# Shaping a nanobody interface on a DUF86 protein

The target is a bacterial DUF86 domain-containing protein, and the sequence used here may be one domain of it. Its site is largely helical, with a loop running alongside.

Target sequence: MIDDIIINKSETIKRCIKRINEEYEDNPENLNEYRRQDSIILNIQRLCEACIDIATHIIRKKKLGVPQSSKDSFQILEDNKIIPKELSERLQGMVGFRNVAVHDYQTLNLSIVEKVVEDYIYDGIKLCKEIIKDQKEFKNL

Starting nanobody (VHH): QVQLQESGGGLVQPGGSLRLSCAASGTLFSRSDLGWYRQAPGKERELVASILGKDITNYAESVEGRFTISRDNVKNTLYLQMNSLKPEDTAMYYCRDIFNESWGQGTQVTVSS

The two are predicted to dock like this:
Amino acid sequence: MIDDIIINKSETIKRCIKRINEEYEDNPENLNEYRRQDSIILNIQRLCEACIDIATHIIRKKKLGVPQSSKDSFQILEDNKIIPKELSERLQGMVGFRNVAVHDYQTLNLSIVEKVVEDYIYDGIKLCKEIIKDQKEFKNL
Amino acid sequence: QVQLQESGGGLVQPGGSLRLSCAASGTLFSRSDLGWYRQAPGKERELVASILGKDITNYAESVEGRFTISRDNVKNTLYLQMNSLKPEDTAMYYCRDIFNESWGQGTQVTVSS
Repeated sequence: MIDDIIINKSETIKRCIKRINEEYEDNPENLNEYRRQDSIILNIQRLCEACIDIATHIIRKKKLGVPQSSKDSFQILEDNKIIPKELSERLQGMVGFRNVAVHDYQTLNLSIVEKVVEDYIYDGIKLCKEIIKDQKEFKNL
Repeated sequence: QVQLQESGGGLVQPGGSLRLSCAASGTLFSRSDLGWYRQAPGKERELVASILGKDITNYAESVEGRFTISRDNVKNTLYLQMNSLKPEDTAMYYCRDIFNESWGQGTQVTVSS
């Protein structure tokens, strides 16, 4: 029962990655087509929000405080050794991209979008794995 | 330049209600990380409630169940509905836009008989 939110958000992350890959087709030139670009950026935003939702759910369940920001939600997980520092830093970086996309889409650097699509979105899967591992340990206690 | 203006504070009796508003200019609140903070005399400013991204809300334990943070993207306004107010809720309340690292000037809430 307590794992349903994590399961649902993990499926959302997987769908977002699938949708991004369908639009990107392993070809950076596809970022120049506005319809594909818009779909990719929207799914990166949704992926980021699912990751934040997972983090805040764990913070609340373990009573680890109140996150000050989306980035802080991952910092709290790192400070409590729920996720490793490298993963925390990369997730916080992807939130930084999402913040720019929300506030000033026109200034997005496509080379940054390419880096996110090819690499950073898969940190969402790593987060799910770390949380599932932590969930098993919490459940057994 | 981002400007945040709080309103809705005042004097209210214990058990009463107030709704704080924070109007923004120079930025859009949509899907932004936003928060309400408060500072009582002689104390540090503390987070009361946050809304992260689209609709992920968080509350300090002292206000959970009594306060509700919300956002109206059409009006570009952040709200804090405060119910069942207690004397310990007396403080200056501040709106914050976390991305822009911006604060409002604050609105005073005083809960006393």

Both chains are numbered sequentially, without an antibody numbering scheme. All structures and outcomes here are computed, and none has been measured.

The site comprises a helical face carrying Glu49, Ile52, Asp53 and Thr56, the Val66 to Ser69 loop leading into Ser70, and the stretch from Arg98 to Asp104. Each candidate is made from, and compared with, the best design so far, called the reference. Initially that is the starting nanobody.

## CDR2 beside the target loop

The first candidate, L52I/N58L, is predicted to be strongly deleterious. In the reference, binder Leu52 rests on target Pro67 and Ser69, and binder Asn58 also lies against Pro67. The mutant cannot be placed reliably, so its contacts are unknown. Branching closer to the backbone at 52, or losing the amide at 58, could spoil the fit around the proline.

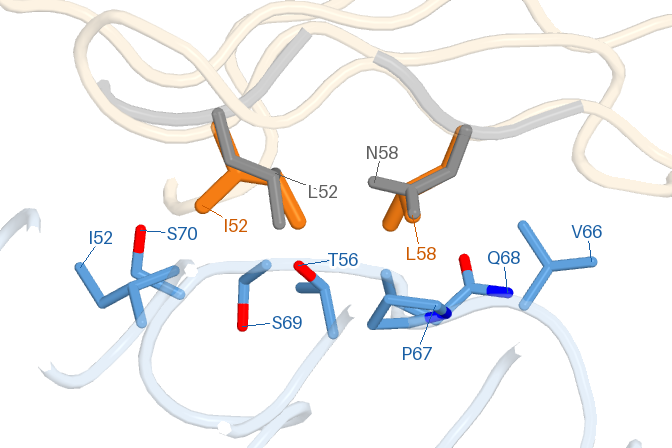
L52I/N58L laid onto the reference pose near target Pro67 and Ser69, with old side chains gray, new ones orange and target residues blue. The close-ups each come from a single predicted structure, whose polar contacts are dashed; the text counts only contacts that most of the models share.

With G53V/N58T, predicted affinity decreases sharply. Binder Gly53 only grazes target Glu49, Ser70 and Arg98, while Asn58 has its contact with Pro67. Both become beta-branched, and no dependable complex emerges to show which mutation is responsible.

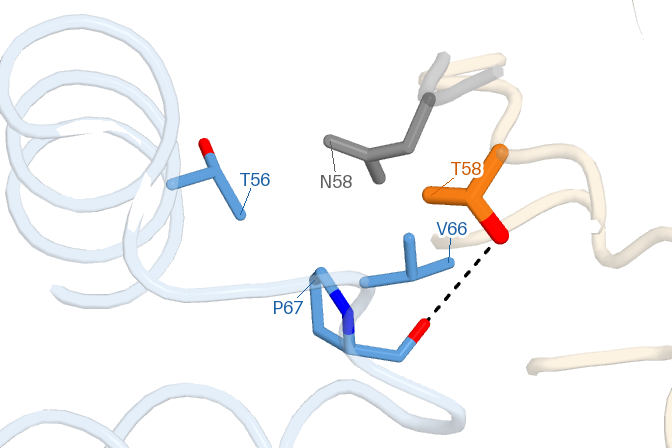
N58T beside target Thr56, Val66 and Pro67.

## CDR1 at target Ser70 and Arg98

L28E/D33T is predicted to be highly deleterious, leaving the binding mode uncertain. Binder Leu28 merely brushes target His103. Binder Asp33 does much more: it sits against target Ser69 and Ser70, hydrogen-bonds to the backbone and side chain of Ser70, and forms a salt bridge with Arg98. Threonine lacks the charge for that network, making it the likelier cause.

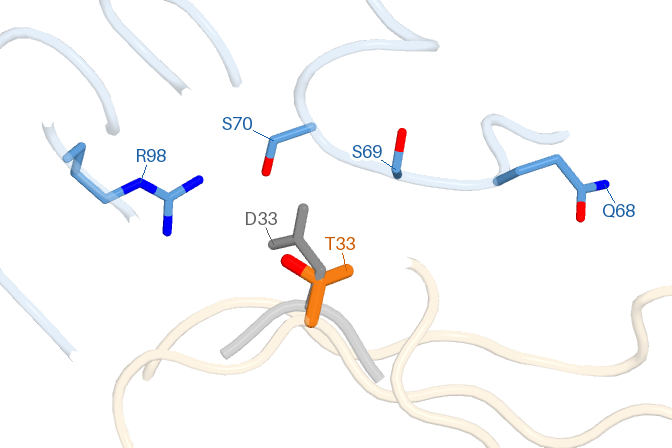
D33T superposed on the reference pose, with target Ser69, Ser70 and Arg98.

D33Y alone brings a large decrease in predicted affinity. No convincing complex forms, and here the loss belongs to binder position 33. A bulky, neutral ring presumably cannot replace a compact carboxylate between target Ser70 and Arg98.

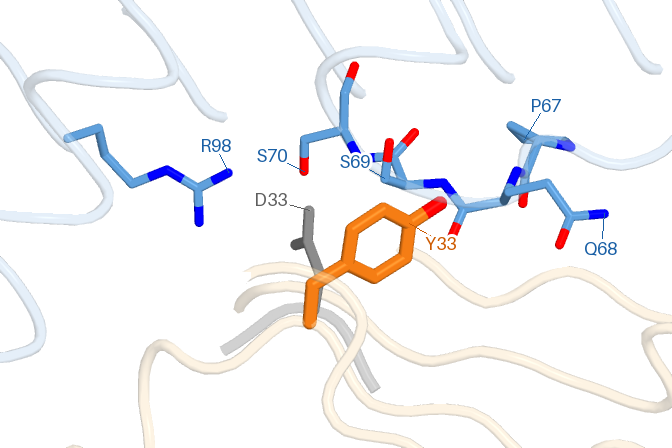
D33Y laid onto the reference pose among target Gln68, Ser69, Ser70 and Arg98.

## CDR2 and the helical face

For L52V/I56Y, the prediction is strongly deleterious. Binder Ile56 normally lies across target Ile52, Asp53 and Thr56. Tyrosine may crowd that helix, while valine at binder position 52 may fall short of the target loop, but there is no trustworthy pose to check either idea.

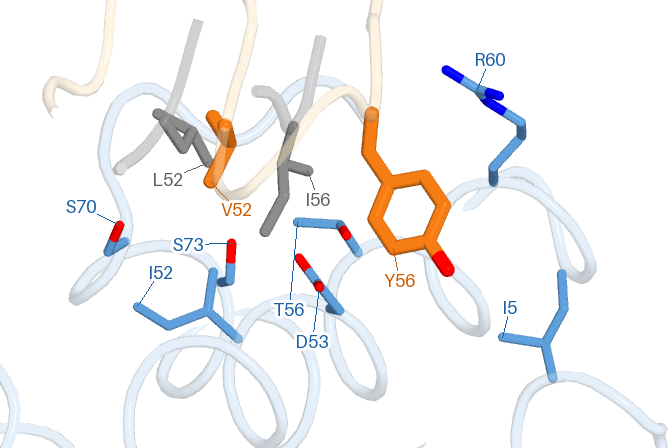
L52V/I56Y with target Ile52, Asp53, Thr56 and Ser70.

Predicted affinity decreases steeply with L28N/L52N/G53K, and the nanobody finds no well-defined position. Binder Leu28 has little contact to lose. More plausibly, asparagine removes the hydrophobic cover that Leu52 gives target Pro67, or Lys53 brings a long, positive side chain too near target Arg98.

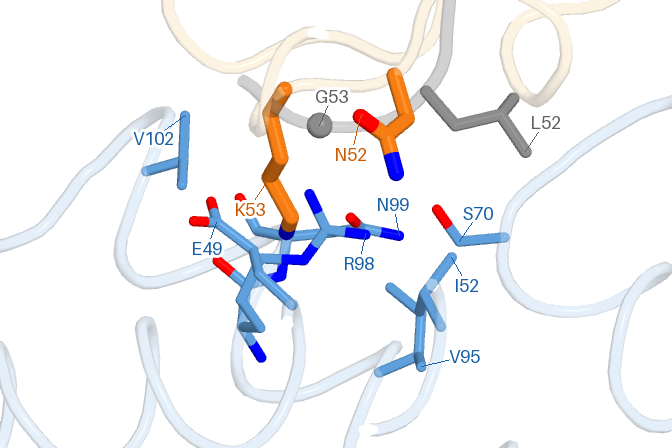
L52N/G53K overlaid on the reference pose near target Glu49, Ser70 and Arg98.

## Around target His103 and Glu49

S32Y/Y59F is predicted to be deleterious. Binder Ser32 hydrogen-bonds to target His103, whereas Tyr32 leans on target Arg98, and binder Phe99 also loses its packing against His103. Binder position 59 only skims target Val66 with either ring, so the disturbance around His103 seems the better explanation.

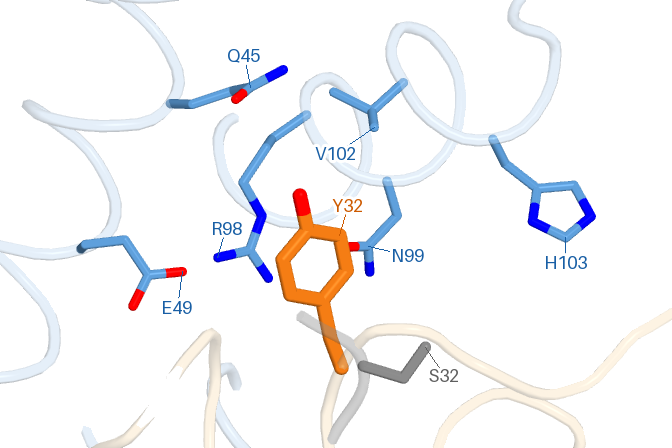
S32Y near target Arg98, Val102 and His103.

The candidate K54N/N58I/F99T shows a large decrease in predicted affinity. In the reference, binder Lys54 scarcely reaches target Glu49, Asn58 meets target Pro67, and Phe99 covers target Asn99 and His103. Losing the aromatic ring or the amide at 58 could be costly, though the mutant's placement is too uncertain to tell.

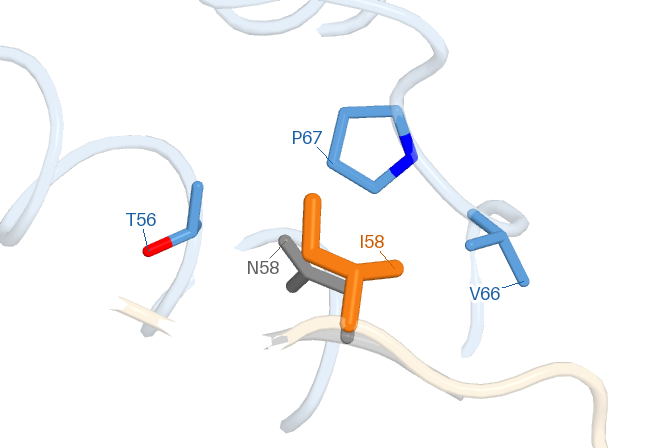
N58I laid onto the reference pose beside target Thr56, Val66 and Pro67.

R31K/L52K/I56T is predicted to be severely deleterious and yields no reliable complex. Binder Arg31 pairs with target Glu49 and lies against Val102; lysine keeps its charge but not its flat guanidinium group. The other mutations make two hydrophobic contact residues charged or polar, so all three are suspects.

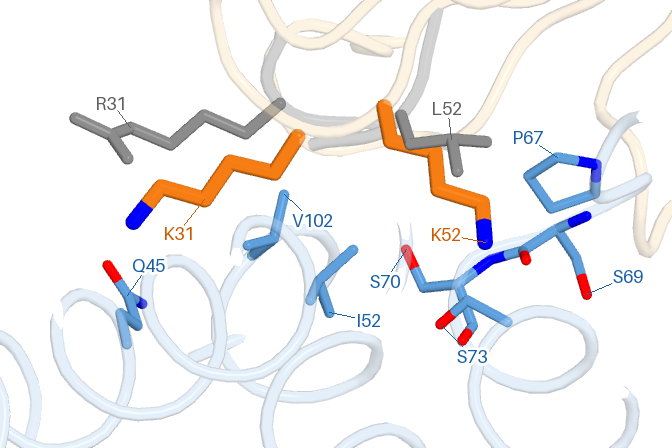
R31K/L52K superposed on the reference pose, with target Gln45, Pro67, Ser69 and Val102.

With I56L alone, predicted affinity decreases greatly. The contacts of binder Ile56 with target Ile52, Asp53 and Thr56 give way to an unresolved binding mode. Since leucine matches isoleucine in size and is similarly hydrophobic, this helical surface appears sensitive to where the side chain branches.

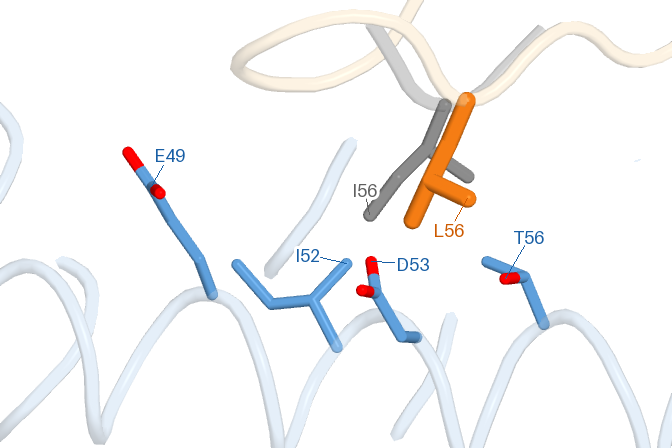
I56L against target Ile52, Asp53 and Thr56.

T27L is predicted to be deleterious. Binder position 27 makes only glancing contact with target His103 before and after, so the contacts do not explain the result. The starting nanobody remains the reference.

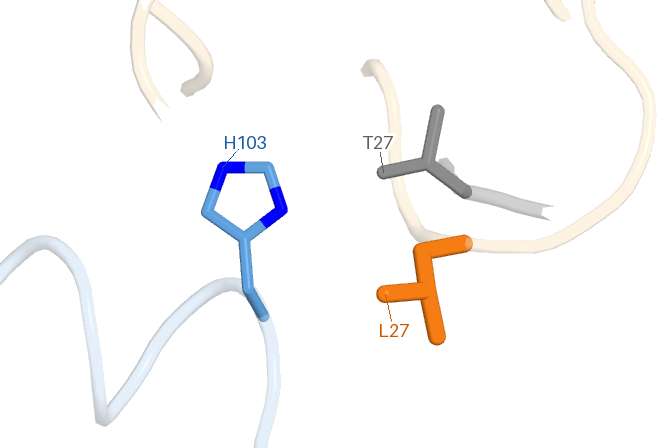
T27L next to target His103.

## CDR2 and CDR3 across the site

G53T/F99Y is predicted to be beneficial and becomes the reference. Where glycine offered almost nothing, binder Thr53 nestles against target Ile52 and hydrogen-bonds to Arg98. Binder Tyr99 keeps the ring contacts with target Asn99 and His103 and adds a hydrogen bond to Asp104.

Elsewhere, binder Lys54 settles against target Glu49, while binder Ser32 loses its bond to His103 and binder Ile56 its contact with target Ile52. Each mutation adds a hydroxyl near a polar partner, and either could drive the gain. Valine and lysine at 53 lack that hydroxyl, but their candidates carried other mutations too.

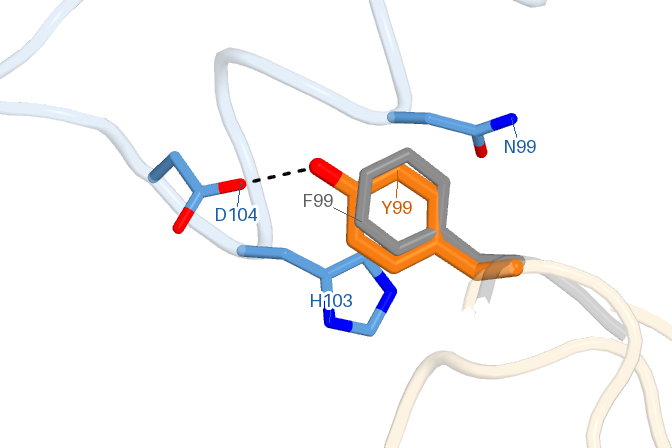
F99Y with target Asn99, His103 and Asp104.

On that background, K54N/Y59S/I98T increases predicted affinity, and all three mutations are carried forward. Binder Asn54 trades lysine's contact with target Glu49 for hydrogen bonds to target Asp53 and Thr56, a role suited to an amide that both donates and accepts. Binder Ser59 stays marginal to Val66, and Thr98 loses isoleucine's packing on target Ser69.

Binder Arg31 picks up a salt bridge to Glu49, a pairing also seen at the start, but comes close to the like charge of target Arg98. Binder Thr53 shifts its packing from target Ile52 to Arg98, and Ile56 loses target Asp53. The Asn54 bonds plausibly explain the gain; if so, the earlier K54N candidate probably suffered from its companion mutations or its different background.

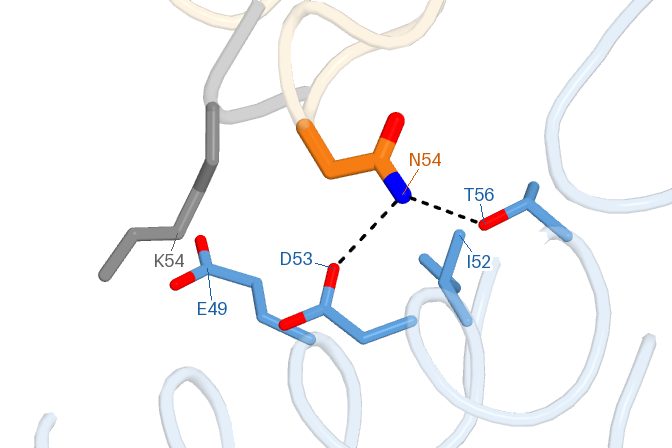
K54N facing target Glu49, Asp53 and Thr56.

S30N/S32T/L52F is predicted to be strongly deleterious. Binder Phe52 spreads over target Ile52, Thr56 and Pro67 through Ser70, and binder Asn54 and Ile56 gain packing on target Glu49 and Asp53, respectively. However, binder positions 30 and 32 lose their faint contact with His103. Binder Arg31 loses its hydrogen bond to target Gln45, its salt bridge to Glu49 and its backbone hydrogen bond with Arg98. The larger ring may displace CDR1, or the mutations flanking Arg31 may reshape it. Either way, the extra packing does not compensate, and the reference stands.

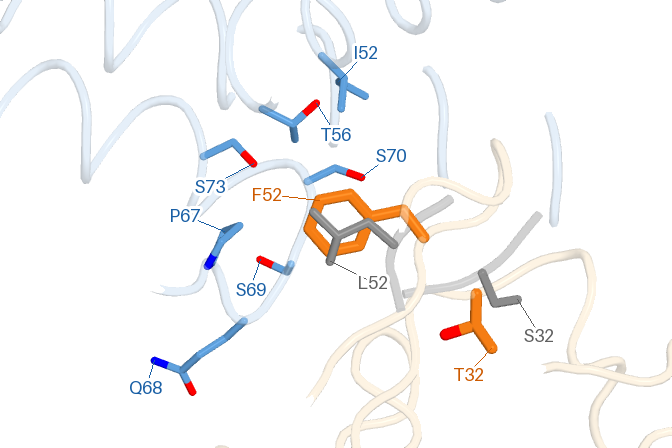
S32T/L52F with target Ile52, Thr56 and Pro67 through Ser70.

With the reversion T98I, predicted affinity increases, giving a new reference. Binder Thr98 hardly reaches target Gln68 and Ser69, whereas the longer isoleucine fits against Ser69 again. This suggests that I98T was a cost, outweighed by the mutations that accompanied it.

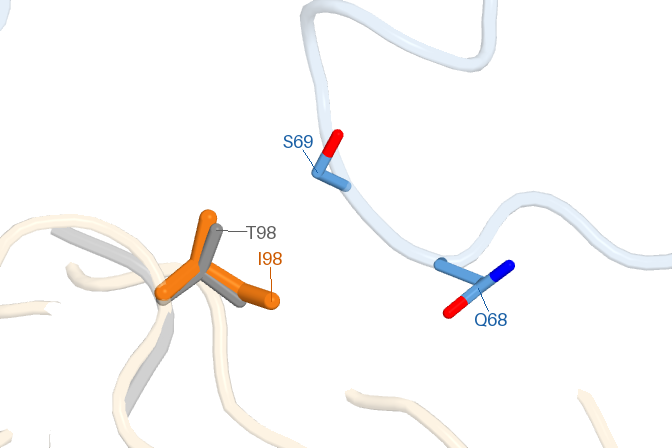
T98I beside target Gln68 and Ser69.

## The interface as a whole

The best design carries G53T/K54N/Y59S/F99Y. Its predicted affinity is far higher than that of the starting nanobody, and its interface is modelled with confidence.

Final sequence: QVQLQESGGGLVQPGGSLRLSCAASGTLFSRSDLGWYRQAPGKERELVASILTNDITNSAESVEGRFTISRDNVKNTLYLQMNSLKPEDTAMYYCRDIYNESWGQGTQVTVSS

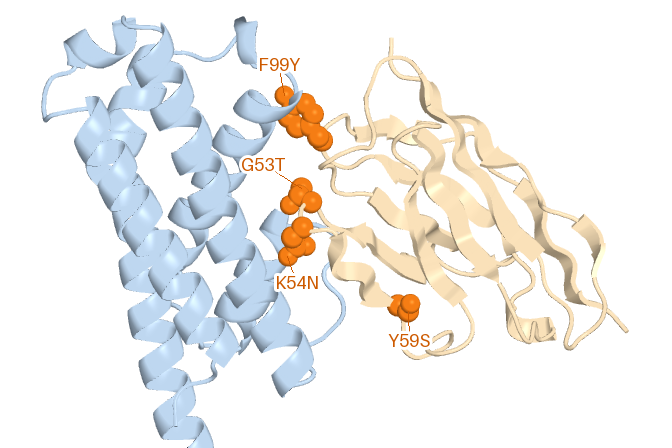
The final complex, with the target pale blue, the binder pale orange and side chains that differ from the start as orange spheres.

Along the target loop, the predictions favor keeping binder Leu52 and Asn58 against Pro67, Ile98 against Ser69, and Asp33 hydrogen-bonded to Ser70. Binder Tyr37, Leu47 and Ser50 also hold this loop, though they were never varied. On the helical face, they favor binder Ile56 against target Thr56 and a short amide at 54 bonding to target Asp53 and Thr56. Binder Arg31 links target Gln45 and Glu49 to the stretch from Arg98 to His103. A small hydroxyl side chain appears to suit binder position 53, which finally bonds to target Ser70 and rests on Arg98, while tyrosine at 99 covers target His103 and bonds to Asp104.

The predictions argue against a bulky replacement for binder Asp33, altered branching at Ile56 and a smaller, polar residue at 98, each tested alone. The other interface preferences rest on combined mutations and are less certain. Overall, they favor adding hydrogen bonds around the existing hydrophobic fit, and avoiding extra bulk that comes at the expense of the Arg31 network.